Designing a minibinder for a DapH/DapD/GlmU-related protein

The target is a DapH/DapD/GlmU-related protein from Thomasclavelia ramosa.

Target sequence: MNIFEKLKSGQPVNILEEPEYSSLCQVESARSRQLCWKINMSDPTDAKIQGLMMDLFENRIDSSIRLTPPMQIDYAKQVTIGKNVIINQGLTLTACGGVVIEDNVMIGPEVAIATVNHDLDNLYILLGKTVTIKKNAWIGMRAAIMPGVTIGEGAIVAGGAVVTKDVPAYSIVGGNPAKVIKTLK

Starting binder sequence: SEGWLVAFLKNNVDMDFDEEDLEDVEDIVEELVARGSKDVDVLREEIRKRGKNLSEEEVEFLVFFVALMFGFDYDFDDESLDRILEILLKN

Structure prediction before any mutation:
């Protein structure tokens, strides 16, 4: 199991004891951040942005995706994005624990997604927890999604919410910490 | 390519909005968000003024959707919350 798989699995990763941290993770972080920087510094009408987006995600994204810069993604290799996804400007992903965004998801401006914690007794230990946003979910502006959260199918995260727990399918959550405001069966 | 609101609504909502009006709504949202406005009454007034072919039901849906997604000051009543979730359930 390589270090990217360990991070997604939630196995503790001590960055001082994993030779793959410097040889793979730091290399990926540098690659992903540099491509984000190139995209973010480009004229928004420049045709090269699409090619840079394809390079960032290693050709693993569908042409139907609309991702609006600027964005900050530290491990784009760990990100999976479905079809017909719309992501507004200002996205921040700490993606080393894995991010899965399913079909038809809409993400509003300035959303933040975190997928890693540090062990409180040893800050060199990373604890990755994948975030999954199920199909047809809506994520409101400036929402924050914490490690390991699943946003259920057709769920709505209201603007400004801080989501610390799974969101049921076809429900609306809001606030900090986010609470269920409404659920349909 | 299409604007974000048109693309989203075509893929997710079975309502027959006028696309030019939706483009105006996108502009309204971008303008209000850029200046930090959270005033739903301003949002509603701008959508009514610039969305010439929108019915009152369409205006209220768009006001609700934008307020929910972009953090405008809106008192979300239970019936309106049911309506938005039922629209999403059709997908």
């Amino acid at each position: 199991m390589n270090i990217f798989e360990k991070l997604k699995s939630g196995q503790p990763v001590n960055i001082l004891e994993e030779p793959e941290y410097s040889s793979l993770c730091q290399v990926e972080s540098a690659r992903s951040r540099q491509l984000c920087w190139k995209i973010n510094m480009s004229d928004p009408t420049d045709a090269k942005i699409q090619g840079l987006m394809m390079d960032l995600f290693e050709n693993r994204i569908d042409s139907s995706i609309r991702l609006t810069p600027p964005m900050q993604i530290d491990y784009a290799k760990q990100v999976t994005i479905g079809k017909n996804v719309i992501i507004n400007q200002g996205l921040t992903l700490t993606a080393c624990g894995g991010v899965v965004i399913e079909d038809n998801v809409m993400i509003g401006p300035e959303v933040a997604i975190a997928t890693v914690n540090h062990d409180l007794d040893n800050l060199y230990i990373l604890l990755g927890k994948t975030v999954t946003i199920k199909k047809n979910a809506w994520i409101g502006m400036r929402a924050a999604i914490m490690p390991g959260v699943t946003i259920g199918e057709g769920a709505i995260v209201a603007g400004g919410a801080v989501v610390t727990k799974d969101v049921p399918a076809y429900s609306i959550v809001g606030g900090n910490p986010a609470k269920v405001i409404k659920t349909l069966k | 390519s299409e604007g974000w609101l048109v693309a989203f609504l075509k893929n997710n909502v079975d309502m027959d909005f006028d696309e030019e009006d939706l483009e105006d709504v996108e502009d309204i949202v971008e303008e209000l968000v850029a200046r930090g406005s959270k005033d739903v009454d301003v949002l509603r007034e701008e959508i009514r003024k610039r969305g010439k072919n929108l019915s009152e039901e369409e205006v209220e849906f768009l006001v609700f959707f934008v307020a929910l997604m972009f953090g405008f000051d809106y008192d979300f009543d239970d019936e309106s919350l049911d309506r938005i979730l039922e629209i999403l359930l059709k997908n």

Every structure and outcome here is computed, so "likely to bind" describes the quality of a predicted interface that no experiment has checked.

What happens with L85F? The binder's L85, in helix 5, rests against the target's Y170, S171, I172, K182, T183 and L184. By the model, this design is about as likely to bind as the start, which remains the current lead. The ring reaches only I172, K182 and L184, and the binder's L81 and L88 lose touch with the target's I172 and I156. The interface seems able to absorb the extra bulk without profiting from it.

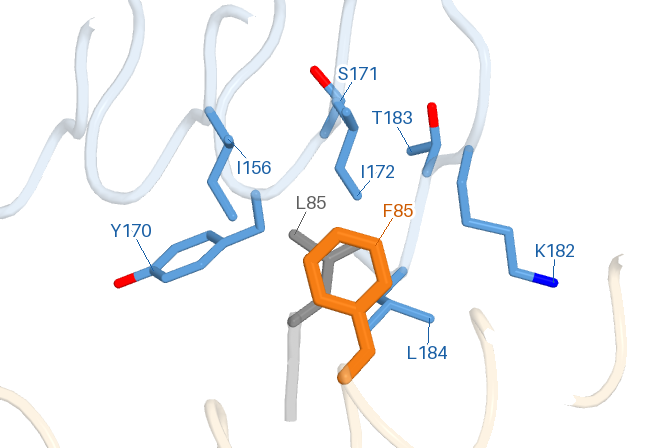
L85F near the target's Y170, I172, K182 and L184, with the old side chain in gray, the new one in orange and target residues in blue. Dashes in these pictures mark polar contacts in a single prediction; the text counts only contacts that most of the models share.

How does F65Y fare? The binder's F65, in helix 4, leans on the target's W138. The design is less likely to bind, by the model, and is dropped. No reliable placement on the target emerges, so its contacts are unknown. Tyrosine adds only a hydroxyl, and one possibility is that this polar group finds no partner in a greasy spot.

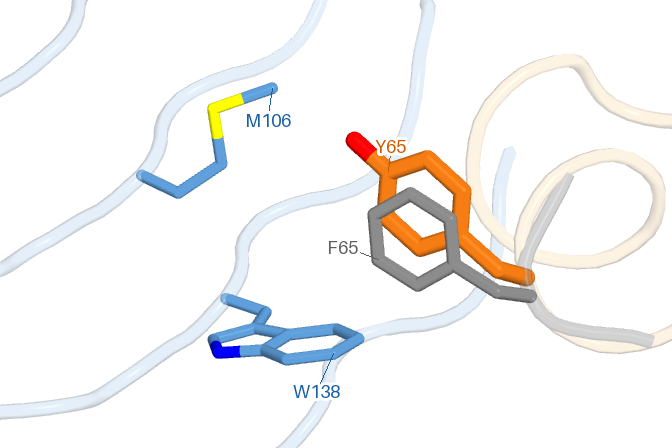
F65Y with the target's M106 and W138.

What about M69R? Also in helix 4, the binder's M69 lies along the target's W138, I139 and G140, and its backbone hydrogen-bonds to that of the target's M141. The model finds this design far less likely to bind, so methionine stays. The binder's position becomes uncertain. Arginine is long and flexible like methionine, but burying its charge here would probably be costly.

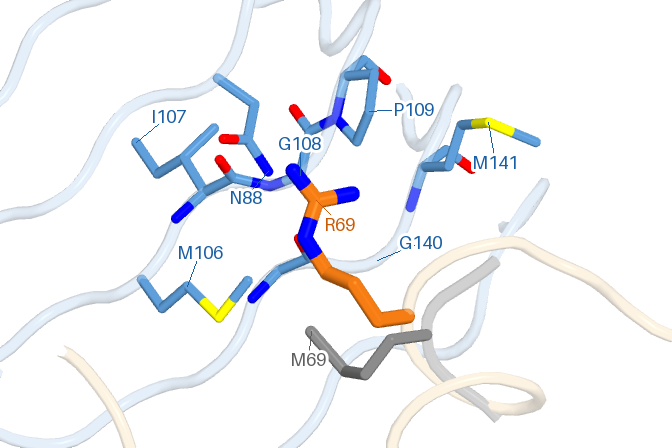
M69R, overlaid on the earlier design's pose, with the target's M106, P109, I139, G140 and M141.

What does L88S do? The binder's L88, in helix 5, touches the target's W138 and I156. The modelled chance of binding hardly moves, and the current lead stands. Serine makes no lasting contact. The binder's F76 picks up the target's A158, while its L81 and L85 lose the target's I172 and its L89 loses Y170. That so little changes overall suggests leucine is not essential at 88.

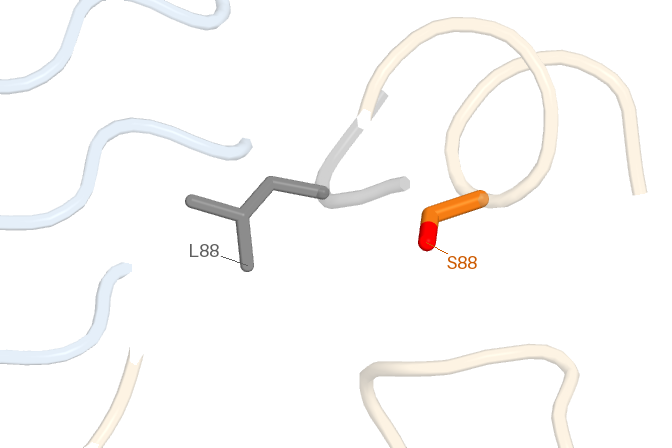
L88S, with the old binder overlaid on the new pose and no target residue near enough to draw.

And I84L together with L85F? In helix 5, the binder's I84 meets the target's W138 and I156, while L85 covers the target's Y170 to I172 and K182 to L184. By the model the pair is a draw, and neither swap is kept. L84 sits clear of the target, F85 holds only the target's L184, and the binder's L81 and L88 again lose their contacts with I172 and I156. These losses do not explain the even result.

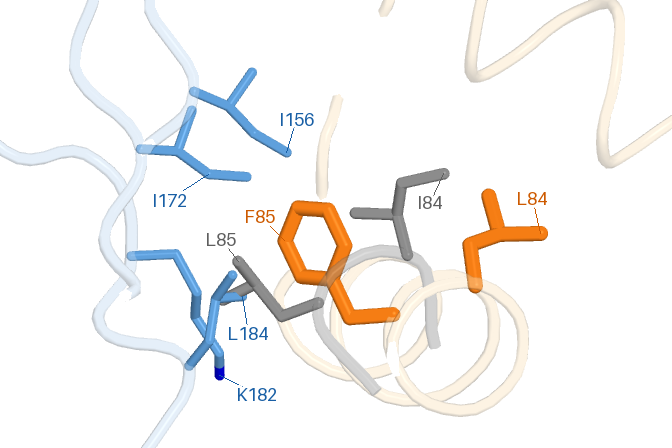
I84L and L85F, with the old binder overlaid on the new pose, beside the target's I156, I172, K182 and L184.

How does M69N compare? It replaces the binder methionine that runs along the target's W138 to G140 with a short, neutral amide. Binding is far less likely, by the model, and the swap is discarded. As with arginine, the prediction cannot settle on a placement. Since charged and neutral polar groups both fare badly, the site appears to need a nonpolar side chain.

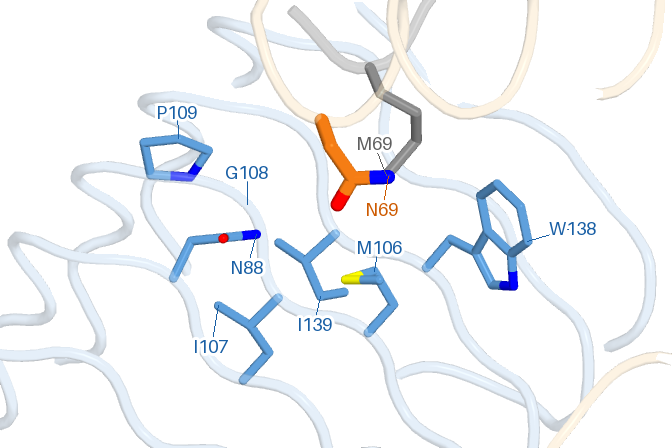
M69N with the target's M106, P109, W138 and I139.

What comes of F64T? The binder's F64, in helix 4, has no consistent contact with the target. This design is more likely to bind, by the model, and becomes the current lead. Threonine stays off the target too. Elsewhere, the binder's L88 gains the target's G154 and its L68 loses the target's I156 and A158. The effect is presumably indirect, perhaps through how the binder's helices settle, and the contacts do not account for it.

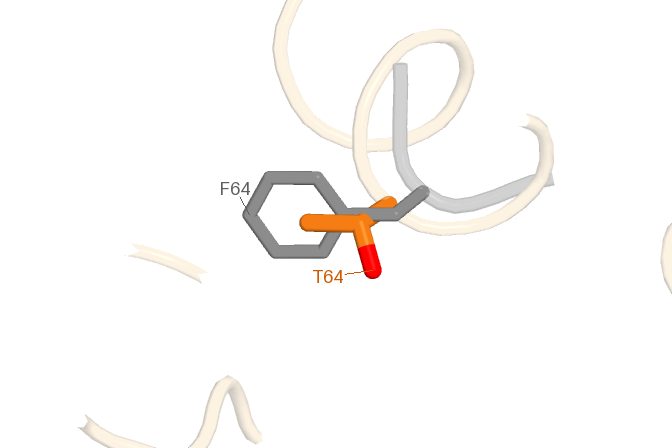
F64T, with no target residue close enough to show.

What if M69A and L85P arrive together? In the current lead, the binder's M69 touches the target's M106 and W138 to G140 and makes its backbone bond to M141, while L85 touches the target's I156, Y170 to I172 and L184. The model rates the pair far less likely to bind, and both are left behind. A69 keeps the backbone bond but otherwise reaches only W138, and P85 reaches only L184. Other contacts shift in both directions. Both swaps shrink a nonpolar side chain, and proline also tends to break helices, but the blame cannot be divided between them.

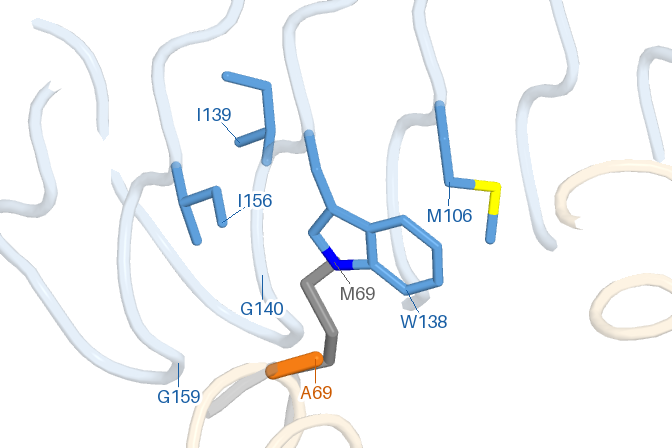
M69A with the target's M106, W138, I139 and G140.

Where does L88Q lead? The binder's L88 now sits against the target's W138, G154 and I156. With glutamine the design is more likely to bind, by the model, and it takes over as the current lead, carrying F64T along. Q88 keeps those contacts, adds the target's Y170, and hydrogen-bonds to W138 and to the backbone of the target's N136 and G154. The binder's L68 regains the target's I156, and its I87 meets W138. Glutamine probably suits this spot because its amide can reach polar partners that leucine cannot bond with and serine is too short for.

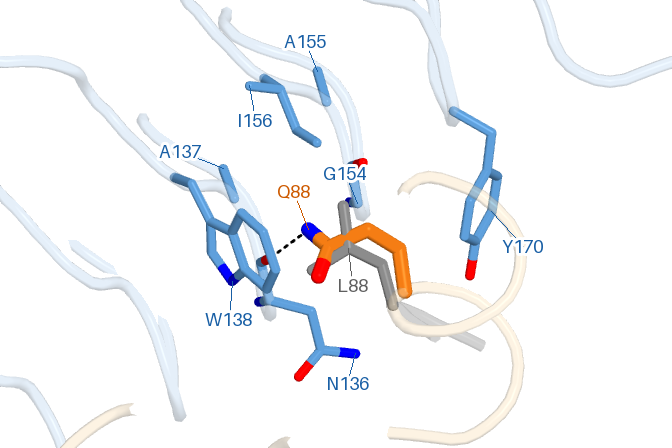
L88Q among the target's N136, W138, G154, I156 and Y170.

How does L85F behave alongside Q88? The binder's L85 again spans the target's Y170 to I172 and K182 to L184. This time the design is less likely to bind, by the model, and leucine stays. F85 touches all the same residues, though the binder's L68 loses the target's I156. The contacts say little about why. Perhaps a helix held by Q88's hydrogen bonds has less freedom to make room for a ring.

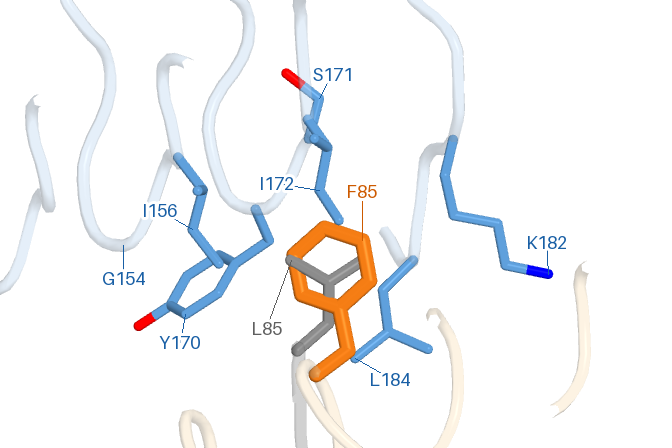
L85F with the target's I156, Y170, I172, K182 and L184.

What is the effect of E30D? The binder's E30, in helix 2, does not engage the target. The predicted likelihood of binding is essentially unchanged, and the swap is not adopted. Aspartate keeps the charge and also stays away from the target, which fits the flat result.

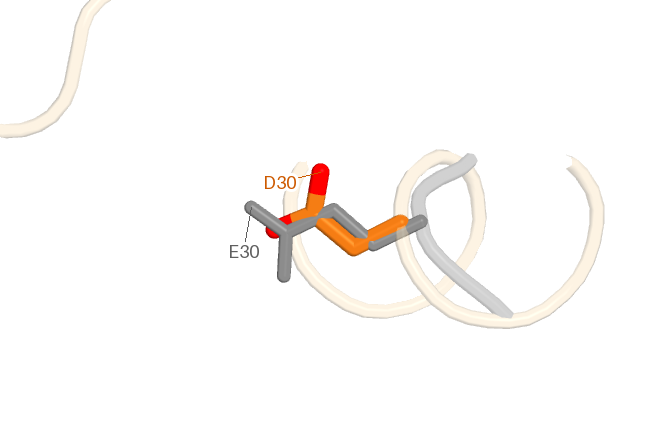
E30D, with no target residue in drawing range.

What about D27E with L85F? The binder's D27, in helix 2, lies off the interface, while L85 occupies its patch around the target's I172 and L184. By the model, the combination is less likely to bind, so the current lead holds. E27 stays off the target and F85 loses the target's T183. The binder's L89 lets go of the target's Y170, and its N91 meets the target's N136. L85F alone has a similar cost in this same lead, making it the likelier cause.

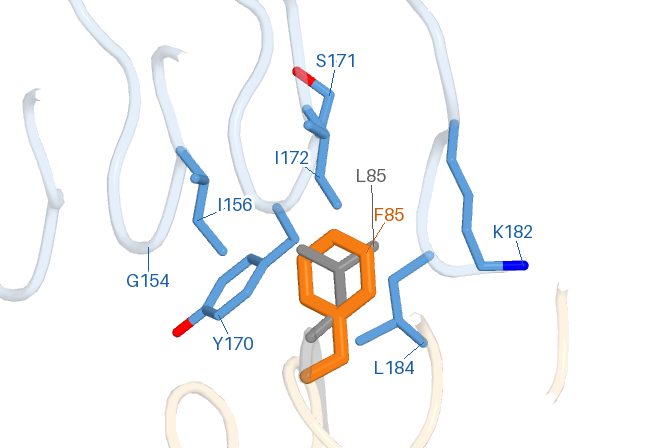
L85F, in the design that also carries D27E, with the target's Y170, I172, K182 and L184.

How does I84M turn out? In the current lead, the binder's I84 touches just the target's W138. The model sees about the same chance of binding, and isoleucine is retained. Methionine only grazes W138 and I156, while the binder's L85 gains the target's I156. Position 84 seems to lie at the rim, where nonpolar side chains can be exchanged cheaply.

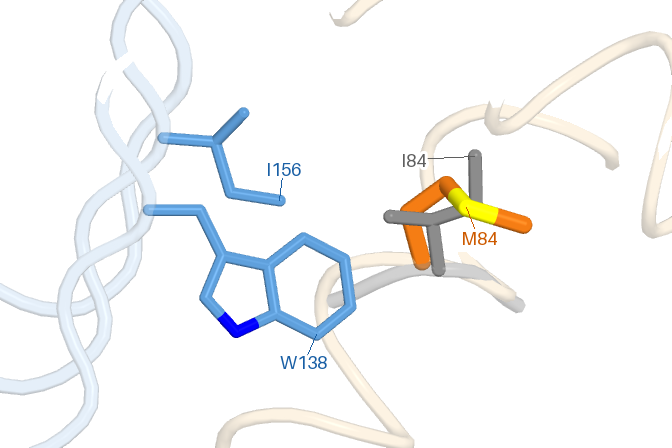
I84M beside the target's W138 and I156.

And V59L with Y74K? Neither the binder's V59, in helix 4, nor its Y74, in a loop, keeps up any contact with the target. The design is neither more nor less likely to bind, by the model, and the pair is set aside. Both new side chains remain off the interface, consistent with the lack of change.

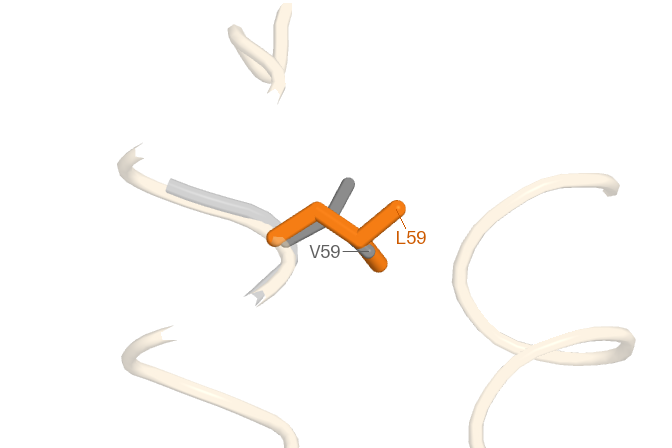
V59L, with no target residue nearby to draw.

What does L85I bring? It trades the binder leucine lying on the target's Y170 to I172 and K182 to L184 for a side chain of equal size and different shape. Binding becomes less likely, by the model, and the swap is passed over. Isoleucine keeps I172, K182 and L184 but loses Y170, S171 and T183. It branches closer to the backbone, which may stop it from filling the patch as leucine does.

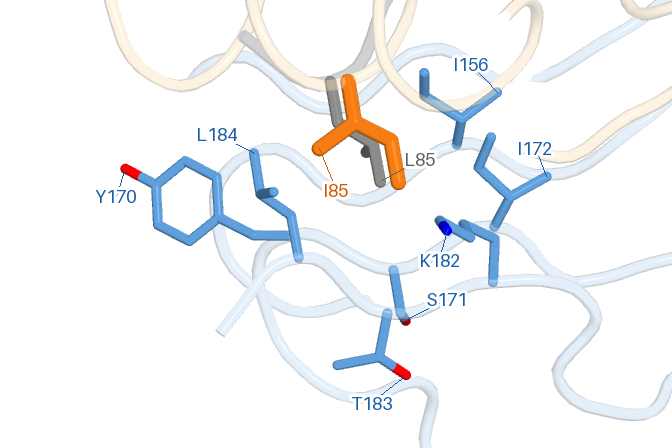
L85I with the target's Y170, S171, I172, K182, T183 and L184.

What happens when Y74K is paired with I84L? The binder's Y74 is away from the target, and its I84 rests on the target's W138. The model finds this design more likely to bind, and both swaps join F64T and L88Q in the current lead. K74 stays off the interface, L84 just brushes the target's W138 and I156, and the binder's L68 loses I156. The contacts do not explain the gain. Each swap has appeared before in a pair that made no difference, and neither has been tried alone, so neither can take the credit.

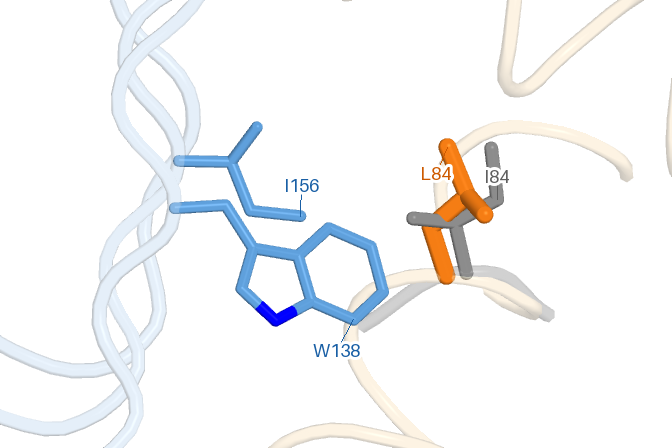
I84L next to the target's W138 and I156.

How does L85F fare in this setting? Here the binder's L85 touches the target's I156 as well as Y170 to I172 and K182 to L184. The design is far less likely to bind, by the model, and the current lead is unchanged. F85 loses K182 and T183. The binder's Q88 loses its hydrogen bond to the target's W138 and its contact with Y170, and its I87 slips off W138. New contacts from the binder's W4 and L68, to the target's N88 and I156, evidently do not compensate. The ring may be nudging the end of helix 5 out of place, which would explain why a swap tolerated before Q88 is costly after it.

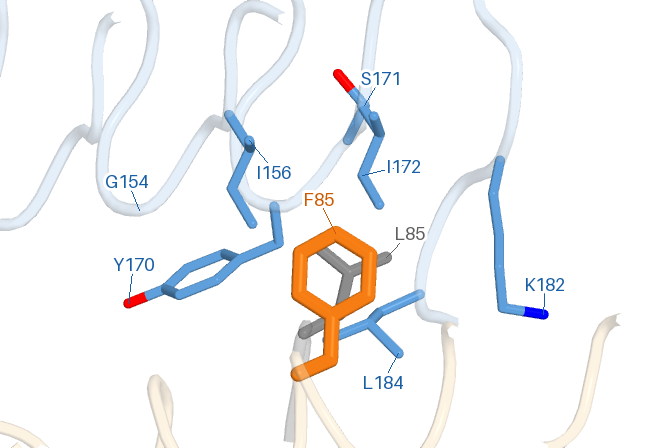
L85F with the target's G154, I156, Y170, I172, K182 and L184.

The best design overall carries F64T, Y74K, I84L and L88Q. By the model it is far more likely to bind than the start, and its interface is predicted with confidence.

Final binder sequence: SEGWLVAFLKNNVDMDFDEEDLEDVEDIVEELVARGSKDVDVLREEIRKRGKNLSEEEVEFLVTFVALMFGFDKDFDDESLDRLLEIQLKN

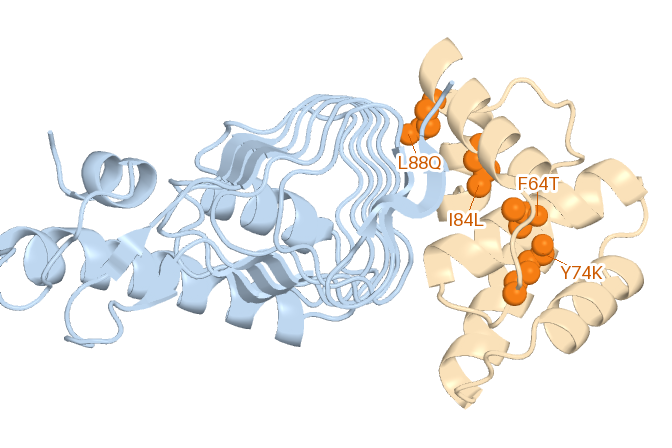
The whole final complex, with the target in pale blue, the binder in pale orange and the side chains that differ from the start as orange spheres.

So what does this target want from a binder? The predictions favor nonpolar side chains on helix 4: phenylalanine at 65 against the target's W138, and methionine at 69 along W138 to G140, with a backbone bond to M141. On helix 5 they favor leucine at 85, fitted among the target's I156, Y170 to I172 and K182 to L184, and glutamine at 88, bonding to W138 and the backbone of N136 and G154.

Other modelled contacts are never tested by a swap. The binder's F8, L68, F70, L81, I87 and L89 supply further nonpolar contact, its D78 and D82 form salt bridges with the target's K182, and its E2 forms one with R66. Position 84 accepts several nonpolar side chains, and threonine is favored at 64 despite lying off the interface.

The predictions argue against a hydroxyl on the ring at 65, polar or charged side chains at 69, and shrinking 69 while putting proline at 85. They also disfavor isoleucine or phenylalanine at 85 once Q88 is in place, so a swap that looks harmless in one design is worth checking again in the next.